User: The target is methylmalonyl-CoA epimerase: MIKRINHVAIAVSNLDDAASTWEALLGLQMSGREHVASNKVEVGFIPVGESRIELVQPAAPDSPVAKFIEKRGPGIQHLCFEVDDIEAELARLKAAGVRLINEQPVAGAHGYRIAFVHPASTGGVLVELSQPPDPR

The starting antibody Fv, with heavy (HC) and light (LC) chains each numbered sequentially, is: VH: EVQLVQSGAEVKKPGESLKISCKGSGYTSTEPLIGWVRQMPGKGLEWMGIIIIADGKTRYSPSFQGQVTISADKSITTAYLQWSSLKASDTAMYYCARILLYGRDAGLHWGQGTLVTVSS VL: DIVMTQTPLSSPVTLGQPASISCRSSQSLLQQDGKNRLYWLQQRPGQPPRLLIYEASKRYSGVPDRFSGSGAGTDFTLKISRVEAEDVGVYYCMQVIQQPYTFGGGTKVEIK

Folding the sequences together gives this model.
């Protein structure tokens, strides 16, 4: 089942400027950053309770995030929910006729298993499902 | 490479209005964050507030809220500090500074200052 | 607002001797990534401020290695290992962890 909001991903043109603005205006501080080569992005992490904001800057012109910004400008790119059983959630969604980008889980960062739900079934919102690795 | 050029010194009388400027160049981004700082004669530095040039959003220090107006013209990458009615106690040096909190270029870049003198 | 307290207010120093300036904040300046949001500024007579130290301990580009910063959390120190004539001026600590940003009251460094 869906347990919590894991993160909200925000496409930004410049990570350092966006992180500075979020801190200066909202008091929310970036705790770290990571280059994600598979998606050609730089990600800044802003913890908010048990959830986080991810500020996502393109690292190359062919990044999916660069294409998002080109079409829609900077803004919320996707919403991620943490789940306890990703196979069960995907099976339920598939049975309900929900359009899935990933019909099976794929490898995410840090041992997470992930899958994306197509925005056509959610009113235009790209949704990620993520299952954490076994407890350690 | 970031440069902040402020408008020239001003001599004014109490009750007059004034708008001073801070024009930036050399930014690698579209959303520079600019702060204004007051230094009264012989005194320390005081943070007045900040503005995001691109959208005009501001945050004032409480003691300056309602006392000044911070604004921007994004088309010329310029921030402004404005008084509707100057007082003699507004006599000070005013600096603008570009703030970057993250990345290799984190820090402050300062304008040269604008001296405002308000006297009868 | 975060209160920044600098000591001493004035530091007359013999040329070539060390100077030490303390700064205490009313709240921790430690950011979630383990870095302290504290700057040290130098203002020479008649000049705008300039950045000397960021992240409490890192020298800004072009700053001589006789300047060093240390400390964490709420207690910070700027040291000048051998004061030179060009080091005359007022030194400020500045917190940049939350708005409004605030400065220490300043420490005047002067020769003799």
């Amino acid at each position: 089942m869906i347990k919590r909001i894991n993160h909200v991903a925000i496409a930004v043109s410049n990570l350092d400027d966006a992180a500075s603005t979020w801190e200066a205006l909202l008091g929310l501080q970036m705790s770290g950053r990571e280059h994600v080569a598979s998606n050609k992005v730089e990600v800044g992490f802003i913890p908010v309770g048990e959830s986080r904001i991810e500020l996502v800057q393109p690292a190359a012109p062919d990044s999916p995030v660069a294409k998002f910004i080109e079409k829609r400008g900077p803004g919320i790119q996707h919403l991620c929910f943490e789940v306890d059983d990703i196979e069960a959630e995907l099976a339920r969604l598939k049975a309900a006729g929900v359009r899935l980008i990933n019909e099976q889980p794929v490898a995410g960062a840090h041992g997470y298993r992930i899958a994306f739900v197509h925005p056509a079934s959610t009113g235009g919102v790209l949704v990620e499902l993520s299952q954490p690795p076994d407890p350690r | 490479e970031v440069q902040l050029v402020q408008s020239g010194a001003e001599v004014k009388k109490p009750g007059e209005s004034l708008k001073i400027s801070c024009k930036g160049s050399g930014y690698t981004s579209t959303e520079p964050l600019i702060g204004w700082v007051r230094q009264m004669p012989g005194k320390g530095l005081e943070w007045m507030g900040i503005i995001i040039i691109a959208d005009g959003k501001t945050r004032y220090s409480p003691s300056f809220q309602g006392q000044v107006t911070i604004s921007a013209d994004k088309s010329i990458t310029t921030a402004y500090l404005q008084w509707s009615s100057l007082k003699a106690s507004d006599t000070a040096m005013y600096y603008c500074a570009r703030i970057l909190l993250y990345g290799r270029d984190a820090g402050l870049h300062w304008g040269q200052g604008t001296l405002v003198t308000v006297s009868s | 607002d975060i209160v920044m307290t600098q000591t001493p207010l004035s530091s007359p120093v013999t040329l070539g001797q060390p100077a030490s300036i303390s700064c205490r904040s009313s709240q921790s300046l430690l950011q979630q990534d383990g870095k302290n949001r504290l700057y040290w500024l130098q203002q020479r007579p008649g000049q705008p401020p300039r950045l000397l130290i960021y992240e409490a301990s890192k020298r800004y580009s072009g700053v001589p290695d006789r300047f060093s910063g240390s400390g964490a959390g709420t207690d910070f120190t700027l040291k000048i290992s051998r004061v030179e004539a060009e080091d005359v001026g007022v030194y400020y600590c500045m917190q940049v962890i939350q708005q409004p940003y605030t400065f220490g009251g300043g420490t005047k460094v002067e020769i003799k």

Expert: The structures and changes in binding described here are all predictions, not measurements.

User: Is complex formation with the target favoured or disfavoured by HC Y102R/G103Y?

Expert: Strongly disfavoured, by prediction. In the parent sequence, HC Tyr102 in CDR-H3 lies against target Asp16, Ala19, Ser20, Glu23 and Met30, hydrogen bonding to Glu23 and the Met30 backbone. HC Gly103 only grazes target Asp16 and Arg33. The mutant cannot be placed reliably, and neither edit can be blamed alone.

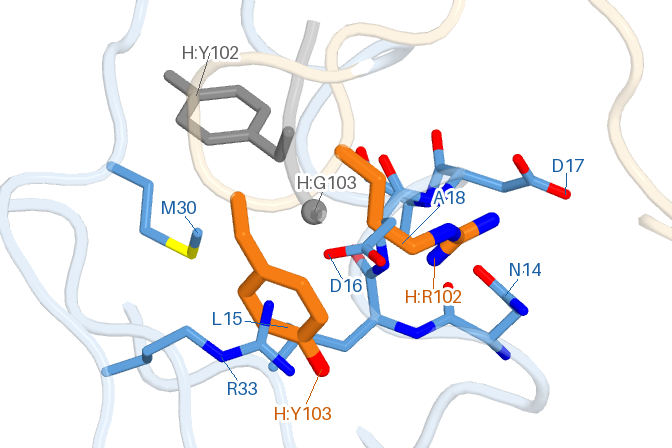
HC Y102R/G103Y is overlaid on the parent pose, with old side chains gray, new ones orange and target residues, including Asp16 and Met30, blue. In every panel, a dashed line is a polar contact in that particular model; the description keeps to bonds found in a majority of the models.

User: Does HC R59L/LC Q99M improve binding, or is it a liability?

Expert: Neither; it's predicted to be neutral, so the parent sequence stays. Leucine gives up the hydrogen bond from HC Arg59 to the target Leu25 backbone, while LC Met99 rests more fully on target Ala24 than glutamine does. Loss and gain may cancel.

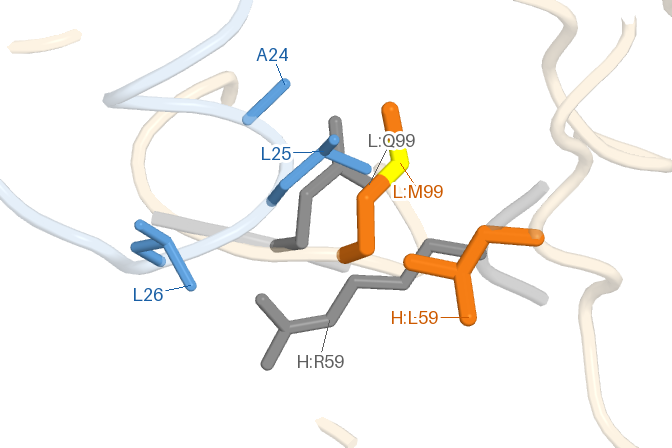
HC R59L/LC Q99M is shown with target Ala24 and Leu25.

User: Will HC L100T/Y102N let the binder engage the target more strongly?

Expert: No, far less strongly, as modelled. HC Leu100 normally leans on target Asp16, next to the broad footprint of HC Tyr102. Two smaller, polar side chains probably cannot cover that surface, and no dependable pose emerges.

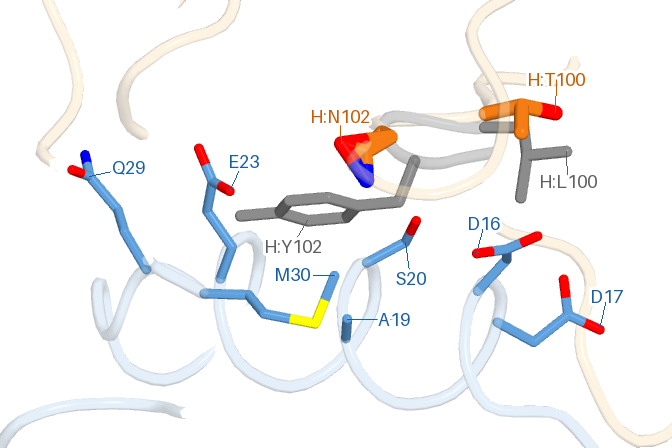
HC L100T/Y102N is overlaid on the parent pose beside target Asp16, Ser20 and Glu23.

User: Is complex formation favoured or disfavoured by HC L101D/LC D33E?

Expert: Heavily disfavoured in the prediction. HC Leu101 contacts target Ser20 and Glu23, and LC Asp33 meets target Ser31. The mutant's placement is uncertain. An aspartate near target Glu23 could be repelled, though the LC edit may also contribute.

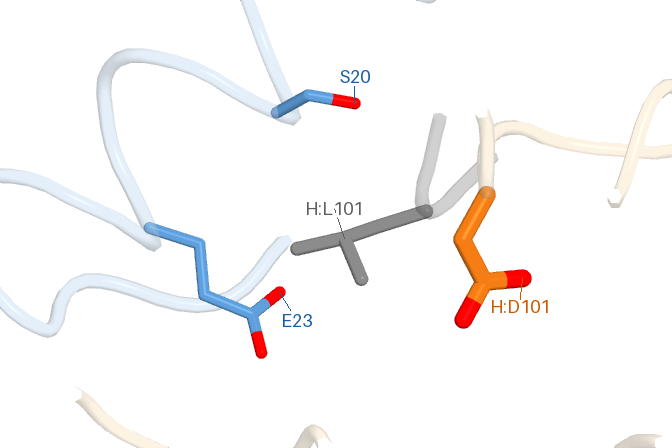
HC L101D is overlaid on the parent pose beside target Ser20 and Glu23.

User: Does HC Y102K/LC Q31N improve binding, or is it a liability?

Expert: It's a predicted liability. The edits remove the tyrosine ring and shorten the LC side chain that meets target Gln29. Lysine might seem suited to the acidic target residues nearby, but it lacks a flat packing face. Without a trustworthy pose, that explanation remains an inference.

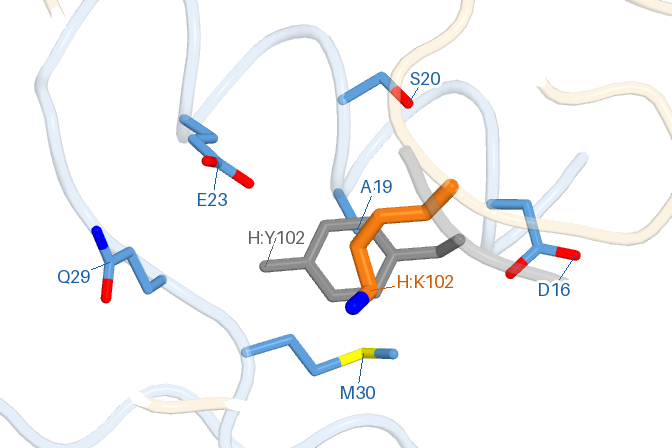
HC Y102K is shown with target Asp16, Glu23 and Met30.

User: Will LC Q32I let the binder engage the target more strongly?

Expert: Yes, more strongly by prediction, and this mutant becomes the parent sequence. LC Gln32 in CDR-L1 contacts only target Gln29. Isoleucine also reaches Met30, Ser31 and Pro47, and its backbone hydrogen bonds to Gln29. The branched, nonpolar side chain appears to seat the loop against this patch.

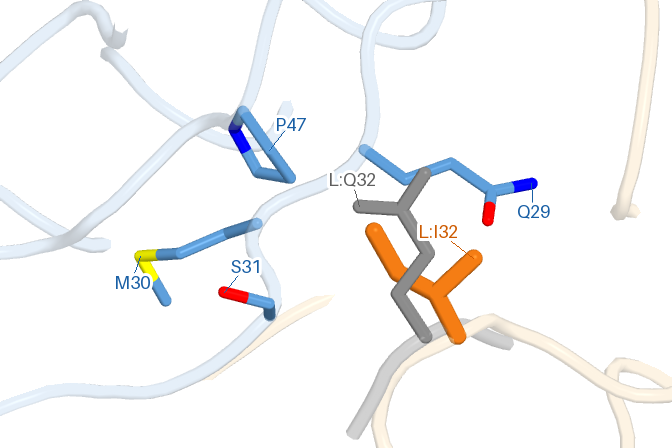
LC Q32I is shown with target Gln29, Met30, Ser31 and Pro47.

User: Does HC T30N favour or disfavour complex formation?

Expert: Neither; computed formation is about the same, and the edit is not kept. HC Thr30 in CDR-H1 makes a backbone hydrogen bond to target Asp17, which asparagine only brushes. That bond seems to matter little.

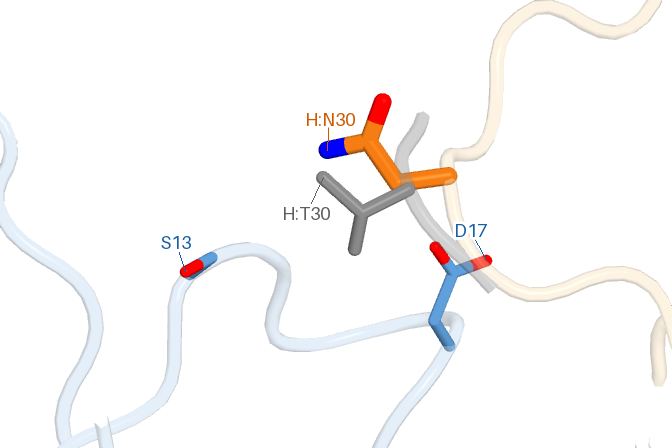
HC T30N is shown with target Ser13 and Asp17.

User: Is LC I32T an improvement or a liability?

Expert: A liability, as modelled. Threonine keeps only a faint touch on target Gln29, and neighbouring LC Gln31 loses its hydrogen bond to the target Met30 backbone. Threonine is branched too, so isoleucine's advantage probably lies in its larger nonpolar surface.

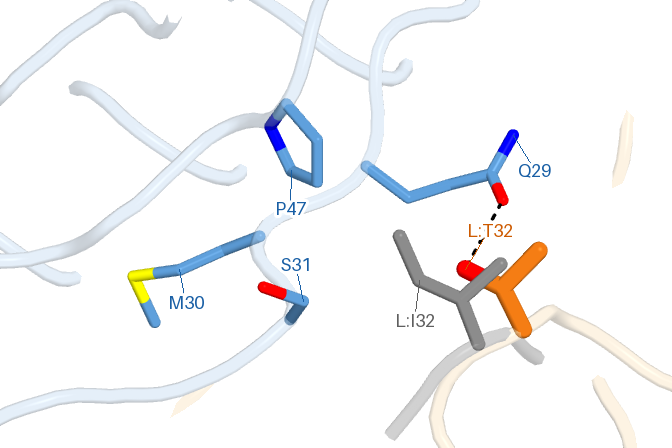
LC I32T is shown with target Gln29, Ser31 and Pro47.

User: Will HC Y102N alone let the binder engage more strongly?

Expert: No, predicted engagement is far weaker, with no reliable pose. This single edit isolates the importance of HC Tyr102. Asparagine can hydrogen bond, but is presumably too short to span the target helix and reach Met30.

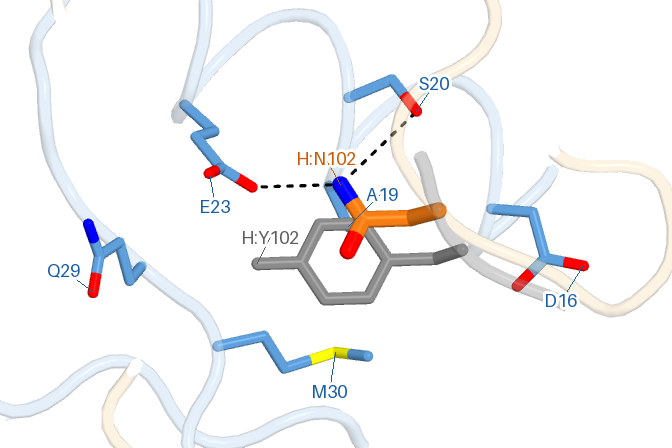
HC Y102N is shown with target Ala19, Glu23 and Met30.

User: Is complex formation favoured or disfavoured by HC L101F/LC Y101V?

Expert: Greatly disfavoured, by computation. HC Leu101 fits against target Ser20 and Glu23, whereas LC Tyr101 in CDR-L3 just skims target Ala24. Phenylalanine may crowd the helix, or valine may remove support within the antibody. The mutant's structure is too uncertain to say.

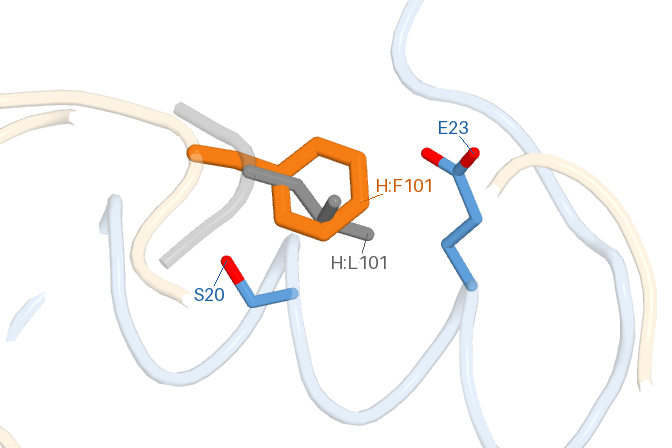
HC L101F is overlaid on the parent pose beside target Ser20 and Glu23.

User: Does HC K57A/LC Q31R improve binding, or is it a liability?

Expert: It improves predicted binding, and both edits join the parent sequence. HC Ala57, like lysine, hardly meets target Leu25. LC Arg31, like glutamine, contacts target Gln29 and hydrogen bonds to the Met30 backbone. These unchanged contacts do not explain the gain.

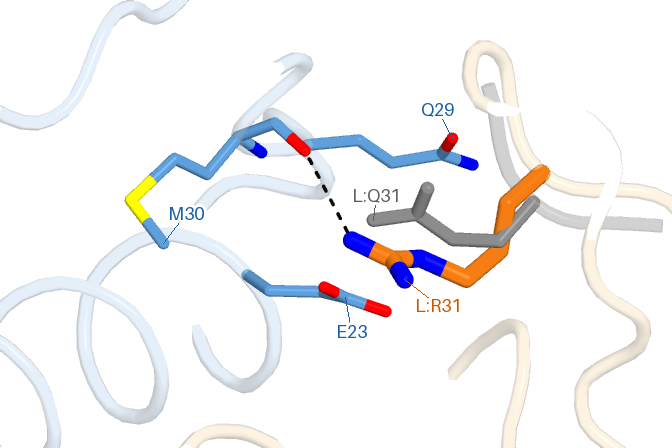
LC Q31R is shown with target Glu23, Gln29 and Met30.

User: Will HC L101N let the binder engage the target more strongly?

Expert: No, less strongly in the prediction. Asparagine keeps the backbone hydrogen bond to target Ser20 but loses leucine's packing against Ser20 and Glu23, a likely cause. LC Arg31 also loses its bond to target Met30. Gains elsewhere, including a salt bridge from HC Arg98 to target Asp17, do not compensate.

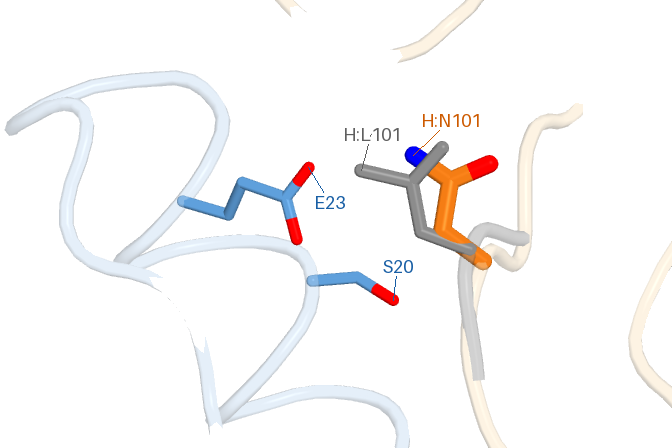
HC L101N is shown with target Ser20 and Glu23.

User: Is complex formation favoured or disfavoured by HC G103T/LC I32E?

Expert: Strongly disfavoured, as modelled. HC Thr103, like glycine, only grazes target Asp16. LC Glu32 loses isoleucine's backbone hydrogen bond and scarcely reaches target Gln29 and Pro47, while HC Leu100 and LC Arg31 lose packing too. A charge probably suits the Pro47 patch poorly, but threonine may also distort CDR-H3.

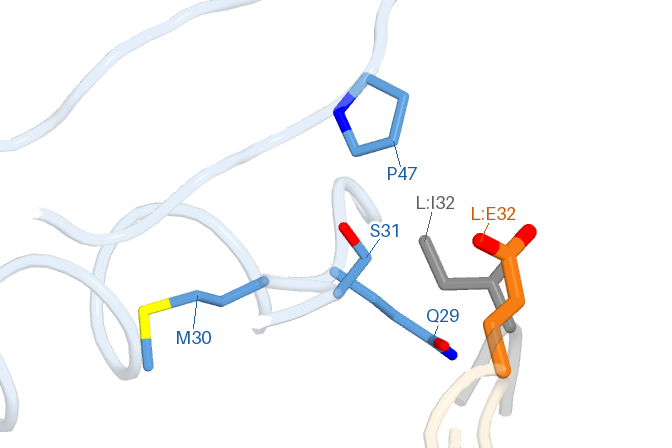
LC I32E is shown with target Gln29, Ser31 and Pro47.

User: Does HC Y102W/G103H improve binding, or is it a liability?

Expert: It's a large predicted liability. Tryptophan keeps much of tyrosine's footprint and a hydrogen bond to target Glu23, and histidine adds contacts with target Asp16 and Asp17. However, HC position 102 and LC Arg31 lose their bonds to the target Met30 backbone, and HC Leu100 comes off Asp16. The added bulk may displace more useful contacts than it makes.

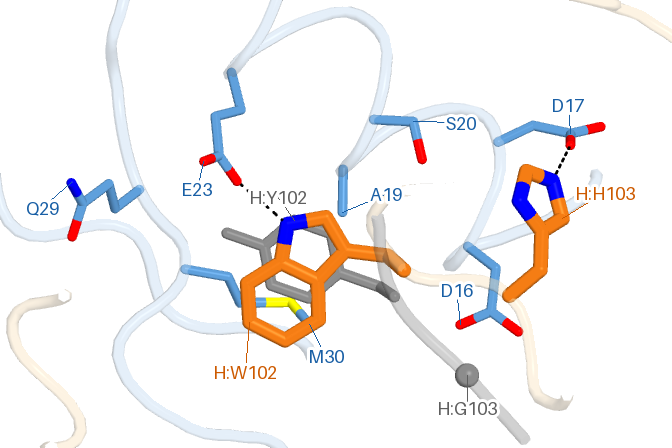
HC Y102W/G103H is shown with target Asp16, Asp17, Glu23 and Met30.

User: Will HC E31R/LC Y101M let the binder engage more strongly?

Expert: No, far less strongly by prediction. HC Glu31 lies against target Asp17 and bonds to it through the backbone. Arginine, despite its complementary charge, only brushes target Asp17 and Thr21. LC Met101 loses tyrosine's light touch on target Ala24. Either edit could be responsible.

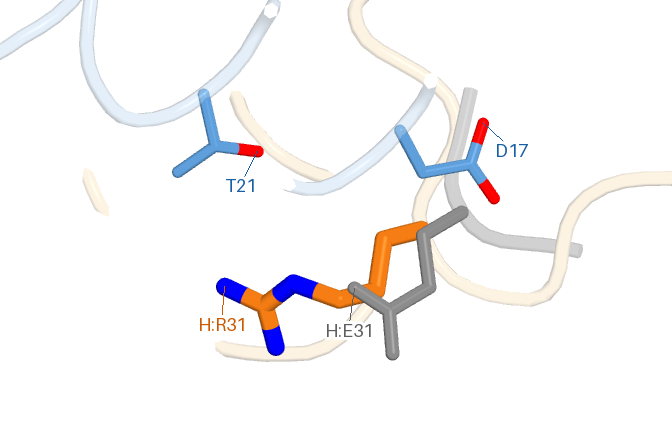
HC E31R is shown with target Asp17 and Thr21.

User: Does HC L100E favour or disfavour complex formation?

Expert: It is expected to disfavour it. Where leucine rests on target Asp16, glutamate brings a negative charge close to both Asp16 and Asp17, so repulsion is the likely reason.

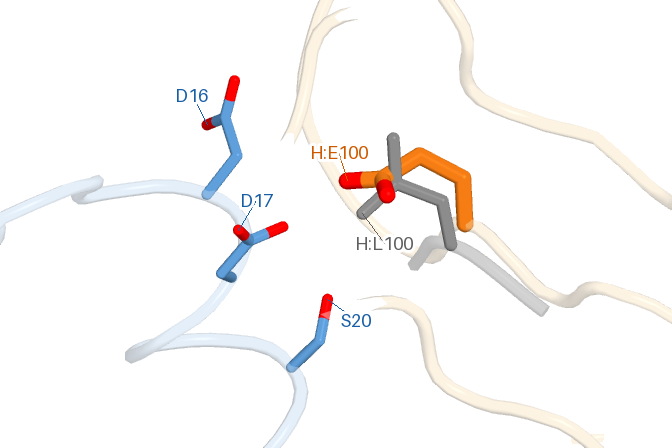
HC L100E is shown with target Asp16, Asp17 and Ser20.

User: Does HC I52L/LC R31I improve binding, or is it a liability?

Expert: It improves computed binding, and both edits are kept. HC Leu52 in CDR-H2 stays on target Thr21 but leaves Leu25. LC Ile31 stays on target Gln29 without the bond to Met30. HC Arg98 regains its salt bridge to target Asp17, but that also happens in poorer mutants, so the contacts offer no clear explanation.

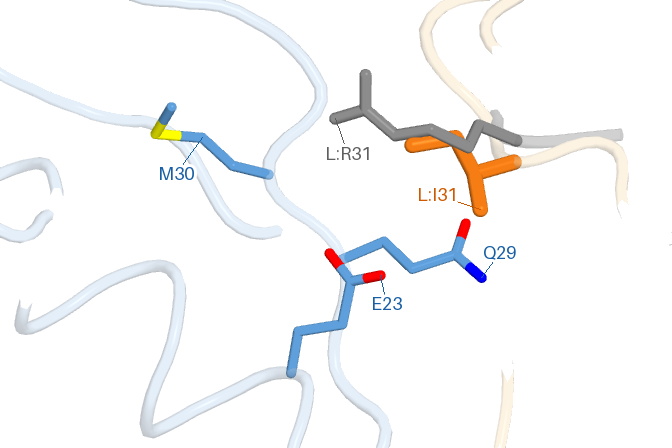
LC R31I is shown with target Glu23, Gln29 and Met30.

User: Which design ranks best overall?

Expert: The one carrying HC I52L/K57A and LC Q31I/Q32I, predicted to bind far better than the start: VH: EVQLVQSGAEVKKPGESLKISCKGSGYTSTEPLIGWVRQMPGKGLEWMGIILIADGATRYSPSFQGQVTISADKSITTAYLQWSSLKASDTAMYYCARILLYGRDAGLHWGQGTLVTVSS VL: DIVMTQTPLSSPVTLGQPASISCRSSQSLLIIDGKNRLYWLQQRPGQPPRLLIYEASKRYSGVPDRFSGSGAGTDFTLKISRVEAEDVGVYYCMQVIQQPYTFGGGTKVEIK

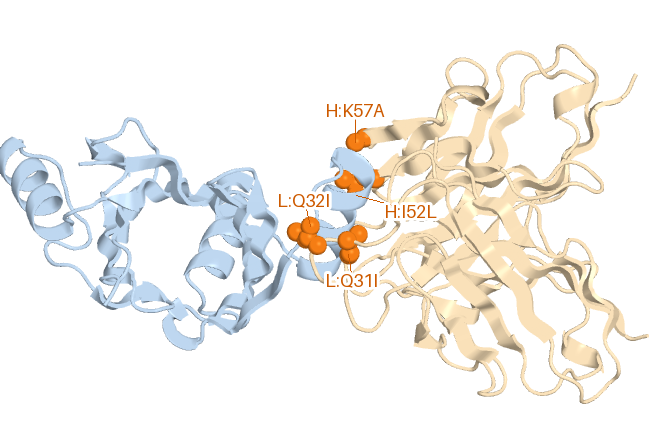
The whole final complex is shown with the target pale blue, the binder pale orange and side chains that differ from the start as orange spheres.

User: What does this target want from a binder?

Expert: The predictions favour CDR-H3 lying along the target helix from Asp16 to Glu23. HC Tyr102 is central, combining ring packing with hydrogen bonds to target Ser20, Glu23 and Met30, and nonpolar leucines suit HC positions 100 and 101. In CDR-L1, they favour isoleucine at LC position 32 against target Gln29, Ser31 and Pro47, while LC position 31 accepts glutamine, arginine or isoleucine. The confidently modelled final interface also pairs HC Arg98 with target Asp17 and LC Arg37 with target Glu23.

They argue against replacing HC Tyr102, putting an acid at HC position 100, or using small polar residues at HC position 101 or LC position 32. Keeping HC Gly103 and LC Tyr101 also looks prudent, though that evidence comes only from paired edits.